# Mutating a Minibinder Against Bacterial Thioredoxin

The target was bacterial thioredoxin.

Target sequence: MSAININKNNFQNEVLNSDKPVLLDFWASWCAPCRMVVSIVEEIASERRDIKVGKINVDEEPELANKFSIMSIPTLVVMKNGKIVQQVSGARPKNAILEMI

Starting minibinder sequence: GPYTLSEDELVVHLEPGGRPRYEVRVRLREGASRAELEARLNALFARLEAGEDPEAVAAEIVEVLEEFSDEPPTVSIPPPARQ

Co-folded model of the target and the binder:
């Protein structure tokens, strides 16, 4: 599976109503450290069927970025049962990201 | 101006989508050529002023910043100014 592109139209169903933990990656296309993290979360999406992985482009989805109070990118958020359980900023290696979930 | 260069740090202000103003911050590698860095940044900002695609030029700016640093840039979204 690949990571899901999250926007305002699918956020409720894909994220808030998910019956799995959701890993969200807030990013922008021109942001090189963001692209490194995108590659990592795509690997996680391909390896783990027990979690949902979503990407939110902050240039395309400013209202979603505001909803999560995103102050820097990349930022990773773990959601369970429609609630934020972890939110961290900065690029980090795959093992650190997996420990958040 | 569009960037602030201090002794060992560079902060660049970017608005690639014309929306949030981003701050991109790097710590310069010891011995980095500041004159070369400024020349490259000024050329890139001139391309923005000439109307080139802001996202494409922003990507090139970030790549230049990475060339002059051993650490990845920090990209922040400052809060909007109050009314």
């Amino acid at each position: 599976m690949s990571a899901i592109n999250i926007n305002k139209n699918n956020f409720q169903n894909e994220v808030l109503n998910s019956d799995k933990p959701v890993l969200l990656d807030f990013w922008a296309s021109w942001c090189a450290p963001c692209r490194m993290v995108v590659s990592i979360v795509e690997e996680i999406a391909s390896e783990r069927r027990d979690i949902k992985v979503g990407k939110i482009n902050v240039d395309e989805e400013p209202e979603l970025a505001n909803k999560f109070s995103i102050m820097s990118i990349p930022t990773l958020v773990v959601m369970k049962n429609g609630k934020i359980v972890q939110q961290v900023s900065g690029a980090r290696p795959k093992n650190a990201i997996l420990e958040m979930i | 101006g569009p960037y602030t260069l201090s002794e060992d740090e560079l902060v660049v202000h970017l608005e690639p989508g014309g929306r949030p103003r981003y701050e991109v911050r790097v710590r310069l590698r010891e011995g980095a050529s500041r004159a070369e860095l400024e020349a490259r940044l000024n050329a890139l900002f001139a391309r923005l002023e000439a109307g080139e695609d802001p996202e494409a030029v922003a990507a090139e700016i970030v790549e230049v910043l990475e060339e002059f640093s051993d650490e990845p840039p920090t990209v922040s979204i400052p809060p909007p100014a109050r009314q």

All structures and effects on binding described here were computed, not measured.

## Variant 1: V75->Q

V75->Q was predicted to weaken binding greatly. On binder strand 4, V75 had rested against target W30 and I73 and shared a backbone hydrogen bond with I73. With glutamine, no reliable bound arrangement emerged. Glutamine can make the same backbone bond, so the likely problem was a longer, polar side chain in a snug, nonpolar site. The starting sequence remained the working design.

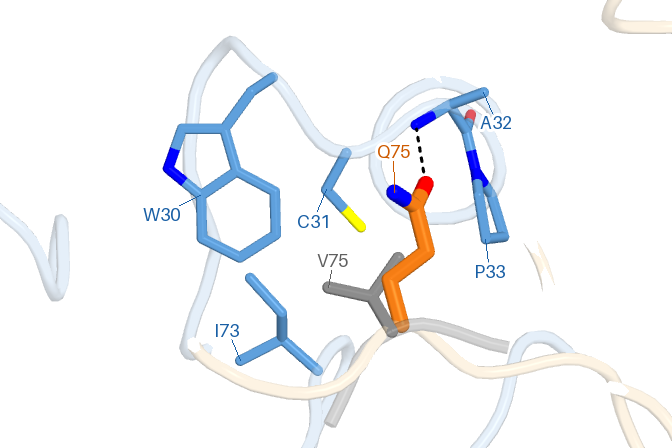
V75->Q beside target W30, P33 and I73, with the old side chain gray, the new one orange and target residues blue. Each close-up shows one of several predicted models, with close polar atoms joined by dashes; only those that persist from model to model count as bonds in the text.

## Variant 2: I77->H

With I77->H, predicted binding was much weaker. Binder loop residue I77 had both contacted target M71 and hydrogen-bonded to it, backbone to backbone. The mutant could not be placed on the target with confidence. Histidine's flat, polar ring was probably a poor substitute for an aliphatic side chain next to methionine, and isoleucine stayed.

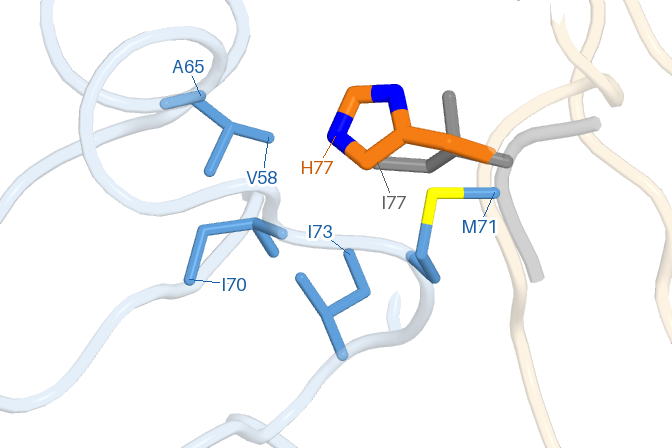
I77->H near target V58, I70, M71 and I73.

## Variant 3: E9->G + A59->R + I77->A

E9->G + A59->R + I77->A weakened predicted binding sharply and was discarded. In the binder, E9 on strand 2 had made no lasting target contact, A59 on helix 2 had lain against target W30, and I77 had met target M71. No dependable complex was obtained. Arginine may have crowded the tryptophan, alanine offered less nonpolar surface, and glycine can destabilize a strand, but these effects could not be separated.

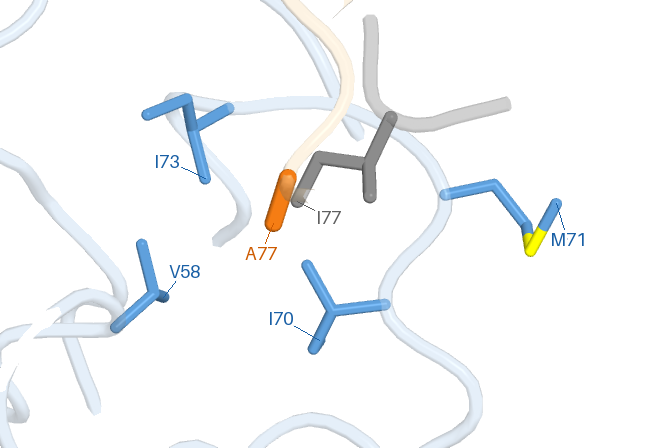
I77->A with target V58, I70, M71 and I73.

## Variant 4: Y22->A + A59->R

Predicted binding was weaker for Y22->A + A59->R, and neither mutation was kept. From binder strand 3, Y22 had reached target W30, V58 and D59, forming a hydrogen bond with D59. Alanine lacks both the ring and the hydroxyl, while arginine added bulk and charge where binder A59 had touched W30. Either could explain why the binder's placement became uncertain.

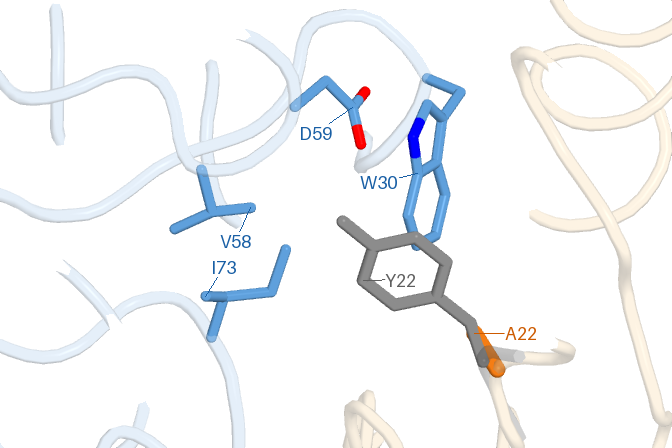
Y22->A facing target W30, V58, D59 and I73.

## Variant 5: L14->F + E66->K + V75->I

L14->F + E66->K + V75->I was predicted to weaken binding severely. Binder L14, on strand 2, and V75 had both contacted target W30, whereas E66 on helix 2 had only grazed target A32 and P33. The variant gave no convincing complex and was dropped. Enlarging the tryptophan's neighbours may have overfilled the space around it, although the charge reversal could also have contributed.

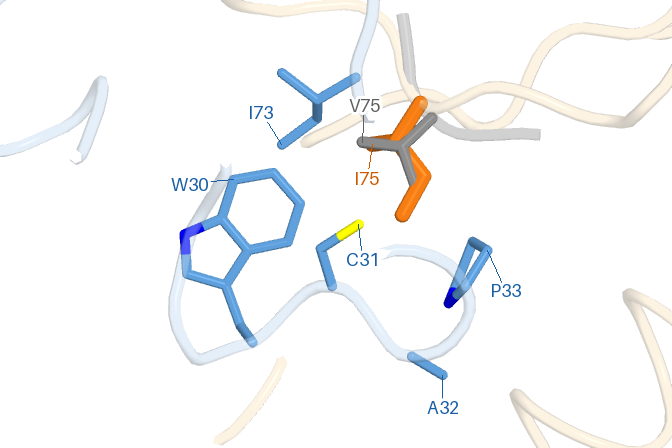
V75->I next to target W30, P33 and I73.

## Variant 6: E55->S + E66->K + I77->F

E55->S + E66->K + I77->F brought a large loss in predicted binding, leaving the working design unchanged. On binder helix 2, E55 had sat near the similarly charged target D59, and E66 at the edge of the interface. Serine removed that repulsion, yet no trustworthy complex resulted. Phenylalanine may have fitted poorly where I77 had met target M71, or lysine may have been unfavorable.

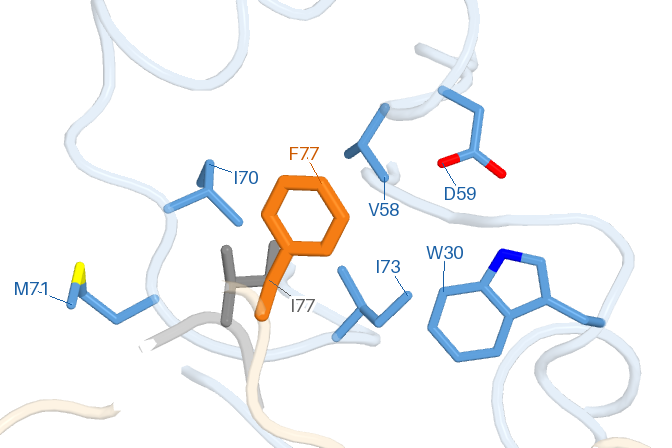
I77->F among target W30, V58, I70, M71 and I73.

## Variant 7: P20->E

P20->E was predicted to strengthen binding and entered the working design. Neither residue at this binder loop position touched the target consistently, and binder L14 lost its contact with target W30, so the contacts did not explain the gain. Replacing proline frees the backbone, which might have let the loop settle differently.

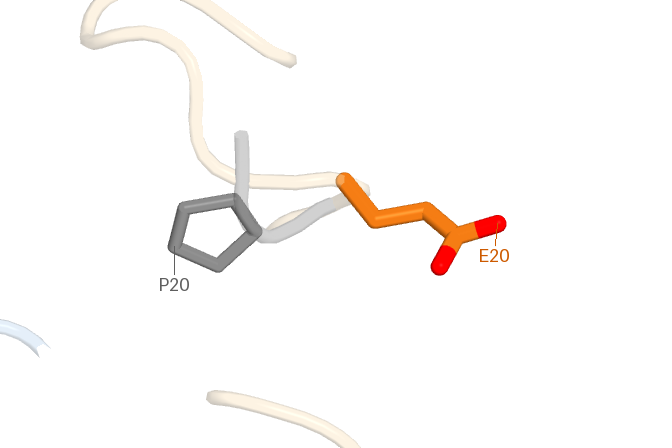
P20->E, with no target residue near enough to be shown.

## Variant 8: A58->F + V62->L

Against the new working design, A58->F + V62->L gave far weaker predicted binding. Both original residues had pressed against target W30 from binder helix 2, and their replacement left the binding arrangement unresolved. The new side chains were still hydrophobic, so size or shape was the likelier difficulty, though neither mutation was tested alone. Both were set aside.

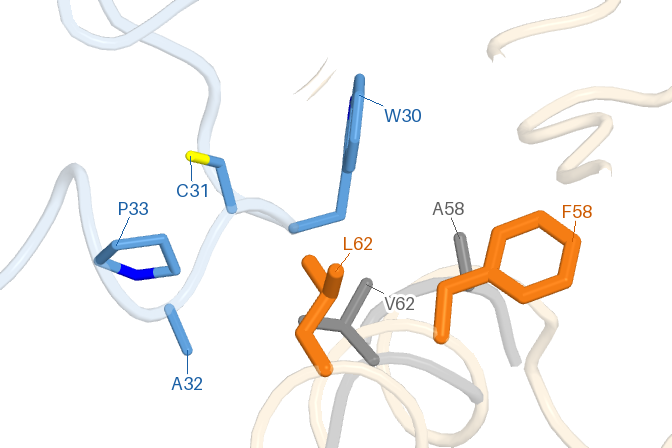
V62->L + A58->F around target W30, C31, A32 and P33.

## Variant 9: P73->V + V75->A + S76->Q

P73->V + V75->A + S76->Q greatly weakened predicted binding and was not retained. The binder shifted. Its loop residue V73 met target P33, which proline had only brushed, and made a backbone hydrogen bond with target A91. Binder A75 kept the backbone bond to target I73 but leaned on P33 instead of W30 and I73, while binder Q76 remained peripheral.

Binder Y22 exchanged its hydrogen bond to target D59 for bonds to the backbone of W30 and A32, and lost contact with V58. The new interactions apparently could not replace the original packing.

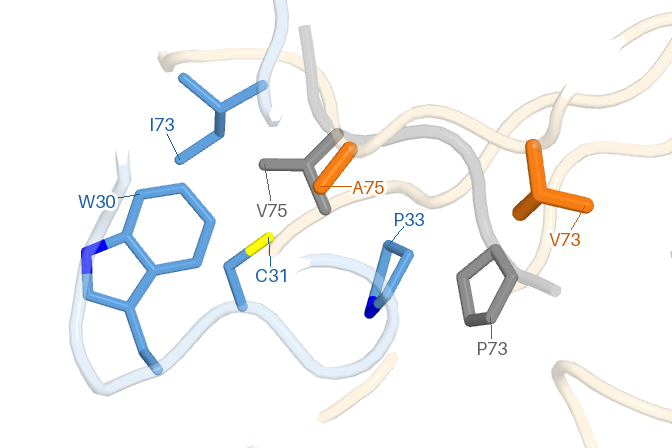
V75->A + P73->V alongside target W30, C31, P33 and I73.

## Variant 10: V62->M + P80->D

Predicted binding was stronger with V62->M + P80->D, and both mutations were carried forward. Binder V62 had contacted only target W30, whereas methionine also reached C31 and A32. Binder L14 regained W30, and binder E66 settled against A32. Loop position 80 had no persistent target contact before or after. Methionine's long, flexible side chain was thus the plausible source of the gain, although this pair did not isolate it.

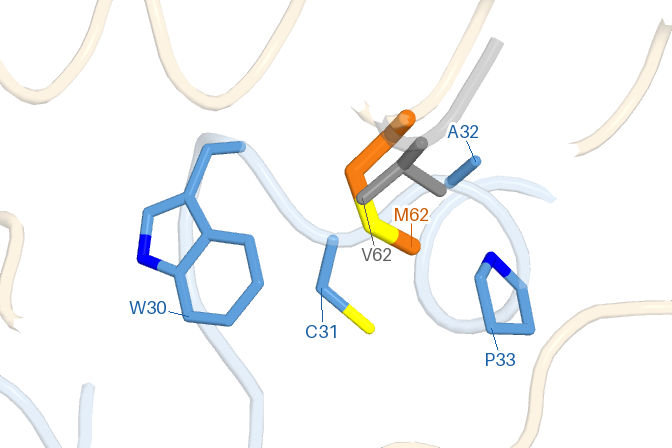
V62->M beside target W30, C31, A32 and P33.

## Variant 11: M62->I

M62->I was predicted to weaken binding by a wide margin. Isoleucine still touched target W30 but no longer reached C31 or A32, and the contacts of binder L14 with W30 and E66 with A32 disappeared. This single mutation showed that hydrophobicity alone was insufficient. Isoleucine is shorter and branches near the backbone, so it probably could not follow the surface as methionine did. M62 stayed.

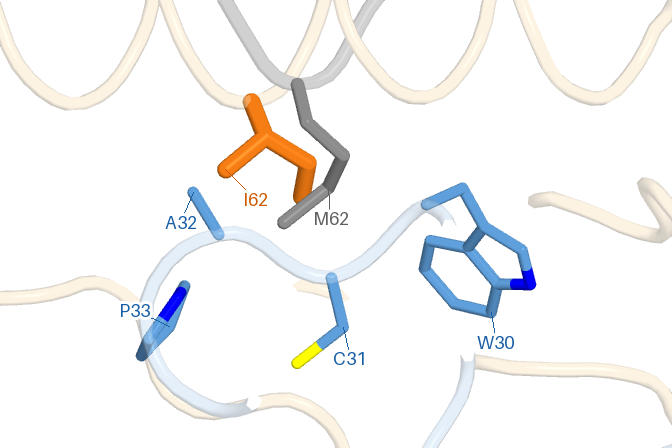
M62->I with target W30, C31, A32 and P33.

## Variant 12: E55->Y + E66->T + S76->N

E55->Y + E66->T + S76->N strengthened predicted binding, and all three joined the working design. Where binder E55 had put a negative charge near target D59, tyrosine lay against both D59 and W30. Binder T66 only skimmed target A32, N76 stayed as marginal as serine beside target M71 and S72, and a contact that binder E20 had by then made with target P62 was lost. Trading repulsion for aromatic packing was the most evident explanation, but its share of the gain was not established.

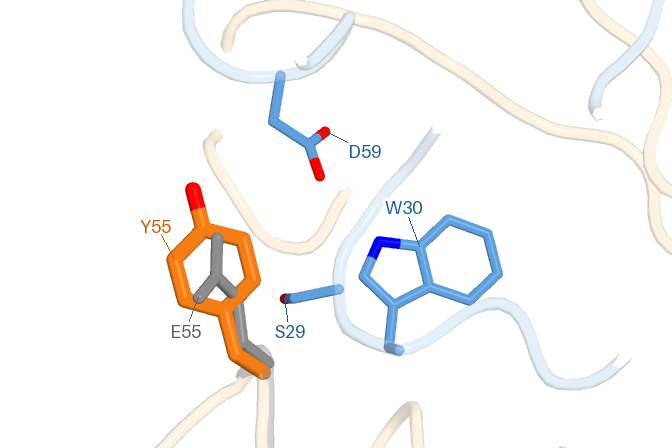
E55->Y near target S29, W30 and D59.

## Variant 13: L14->S + Y22->F + A59->L

For L14->S + Y22->F + A59->L, predicted binding was far weaker. Each original binder residue had bordered target W30, and the variant had no well-defined position on the target. Serine reduced the nonpolar surface, phenylalanine lacked the hydroxyl for hydrogen bonding to target D59, and leucine needed more room than alanine. Any of these could have mattered, and none was kept.

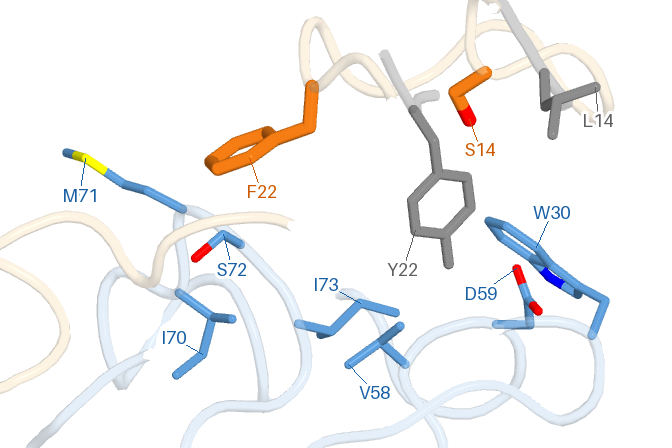
Y22->F + L14->S, overlaid on the earlier design's pose, with target W30, V58, D59 and I73.

## Variant 14: R19->S + A59->S + R82->E

R19->S + A59->S + R82->E was predicted to weaken binding and was rejected. Binder R19 had formed a salt bridge with target E63, lain against P62 and hydrogen-bonded to the E60 backbone. In another binder loop, R82 had contacted target N66 and bonded to the I70 backbone. Neither replacement held a steady contact.

Binder S59 still touched target W30 and gained a hydrogen bond to R35, but the binder shifted, and its Y22 and Y55 lost their packing against target D59. The long arginines may have helped hold the earlier orientation.

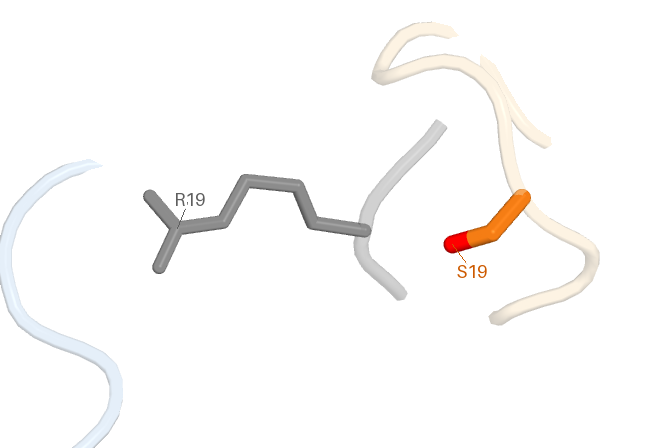
R19->S, with the old binder overlaid on the new pose and no target residue close enough to draw.

## Variant 15: Y22->V + A58->I

Y22->V + A58->I made predicted binding much weaker, so the working design stood. Both new residues contacted target W30, but valine lost the tyrosine's reach to V58 and D59, including the hydrogen bond. Binder L14 also left W30, and binder R19 left target E60 and P62. As in variant 4, shortening position 22 looked costly, although a second mutation again prevented a firm assignment.

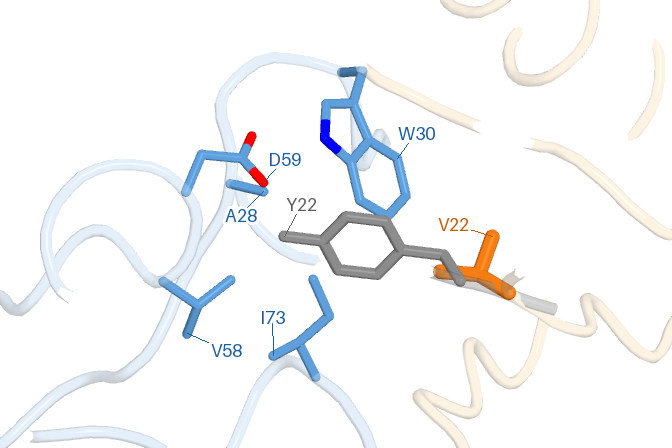
Y22->V opposite target W30, V58, D59 and I73.

## Variant 16: P16->Y + M62->Y + V75->Y

A steep fall in predicted binding followed P16->Y + M62->Y + V75->Y. Binder loop residue P16, like M62 and V75, had nestled against target W30. With tyrosines in their place, no credible complex was found, and the variant was abandoned. Aromatic rings often pack well with tryptophan, but here they probably exceeded the available space.

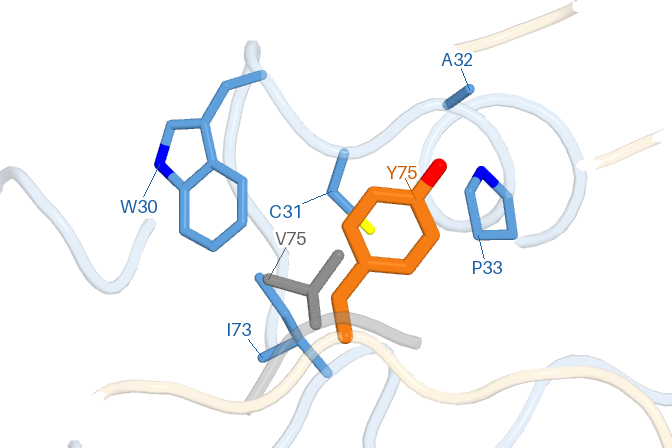
V75->Y beside target W30, P33 and I73.

## Variant 17: G17->N

G17->N left predicted binding essentially unchanged. Glycine in this binder loop had made only glancing contact with target D59, whereas asparagine rested against it and formed a hydrogen bond. Binder E63 also gained a salt bridge with target R35, but binder R19 lost its hold on target E60 and P62. Gains and losses seemingly cancelled, and glycine was retained.

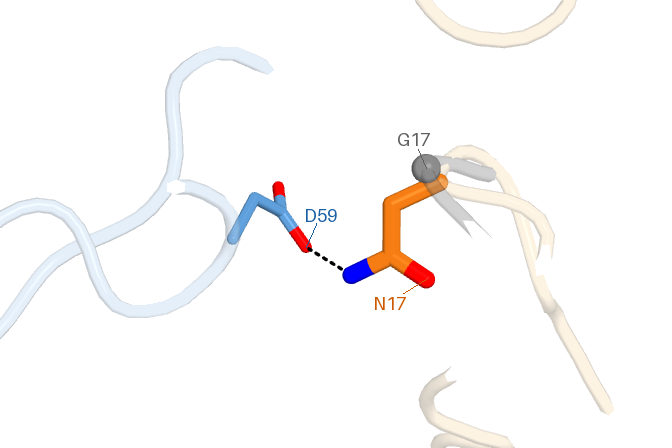
G17->N next to target D59.

## Variant 18: G17->D

G17->D was predicted to weaken binding greatly and was not adopted. Aspartate placed a negative charge near target D59, which glycine had scarcely touched. Binder R19 again lost target E60 and P62, while binder R82 gained a hydrogen bond to target N66. Because the similarly sized asparagine had caused the same R19 losses without a net penalty, charge repulsion was the likely cause.

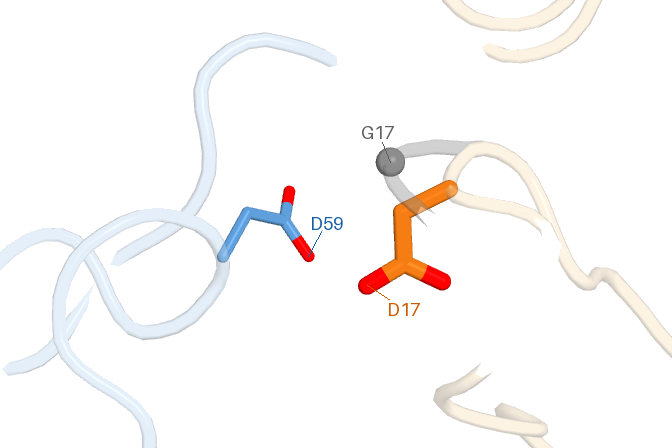
G17->D next to target D59.

## Variant 19: V75->F + I77->V

With V75->F + I77->V, predicted binding was much weaker, and the pair was discarded. Binder V75 and I77 had combined nonpolar packing with backbone bonds to target I73 and M71, respectively. The variant could not be positioned reliably. Phenylalanine may have been too large beside target W30, or valine too short beside M71.

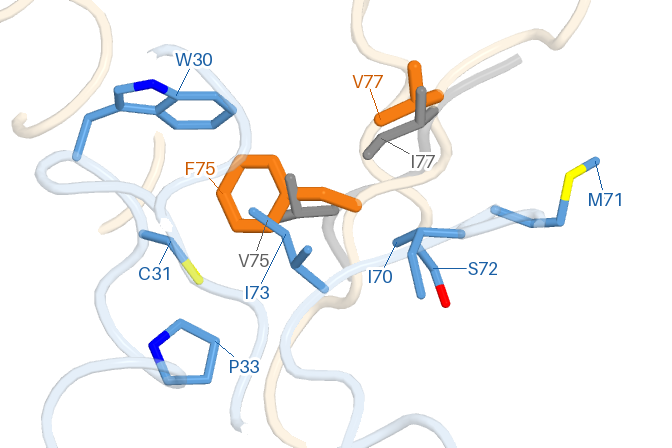
V75->F + I77->V along target W30, M71, S72 and I73.

## The resulting design

The best design was variant 12, which carried P20->E + E55->Y + V62->M + E66->T + S76->N + P80->D. Its predicted binding was far stronger than that of the start, and its interface was modelled with confidence.

Final sequence: GPYTLSEDELVVHLEPGGRERYEVRVRLREGASRAELEARLNALFARLEAGEDPYAVAAEIMEVLTEFSDEPPTVNIPPDARQ

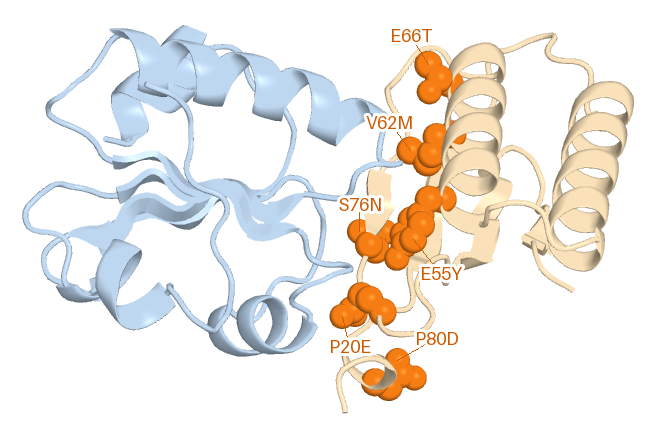
The final complex, with the target pale blue, the binder pale orange and side chains that differ from the start as orange spheres.

## What the predictions favored

The predictions favored a close-fitting, largely nonpolar enclosure around target W30, built from binder L14, P16, Y22, Y55, A58, A59, M62 and V75. Flexible methionine suited position 62 far better than isoleucine. Every variant that enlarged A58 or A59 fared worse, though always in company with other mutations.

Binder V75 and I77 paired with the target backbone at I73 and M71. These aliphatic side chains appeared closely matched to their sites, since no variant with a polar, aromatic, smaller or larger replacement preserved predicted binding.

Near target D59, the favored design had a hydrogen-bonding tyrosine at binder position 22, another tyrosine at 55 and an uncharged residue at 17. At the rim, binder R19 reached target E60, P62 and E63, and binder R82 reached N66 and I70. The predictions argued against removing those arginines, placing negative charge beside target D59, or crowding the space around W30.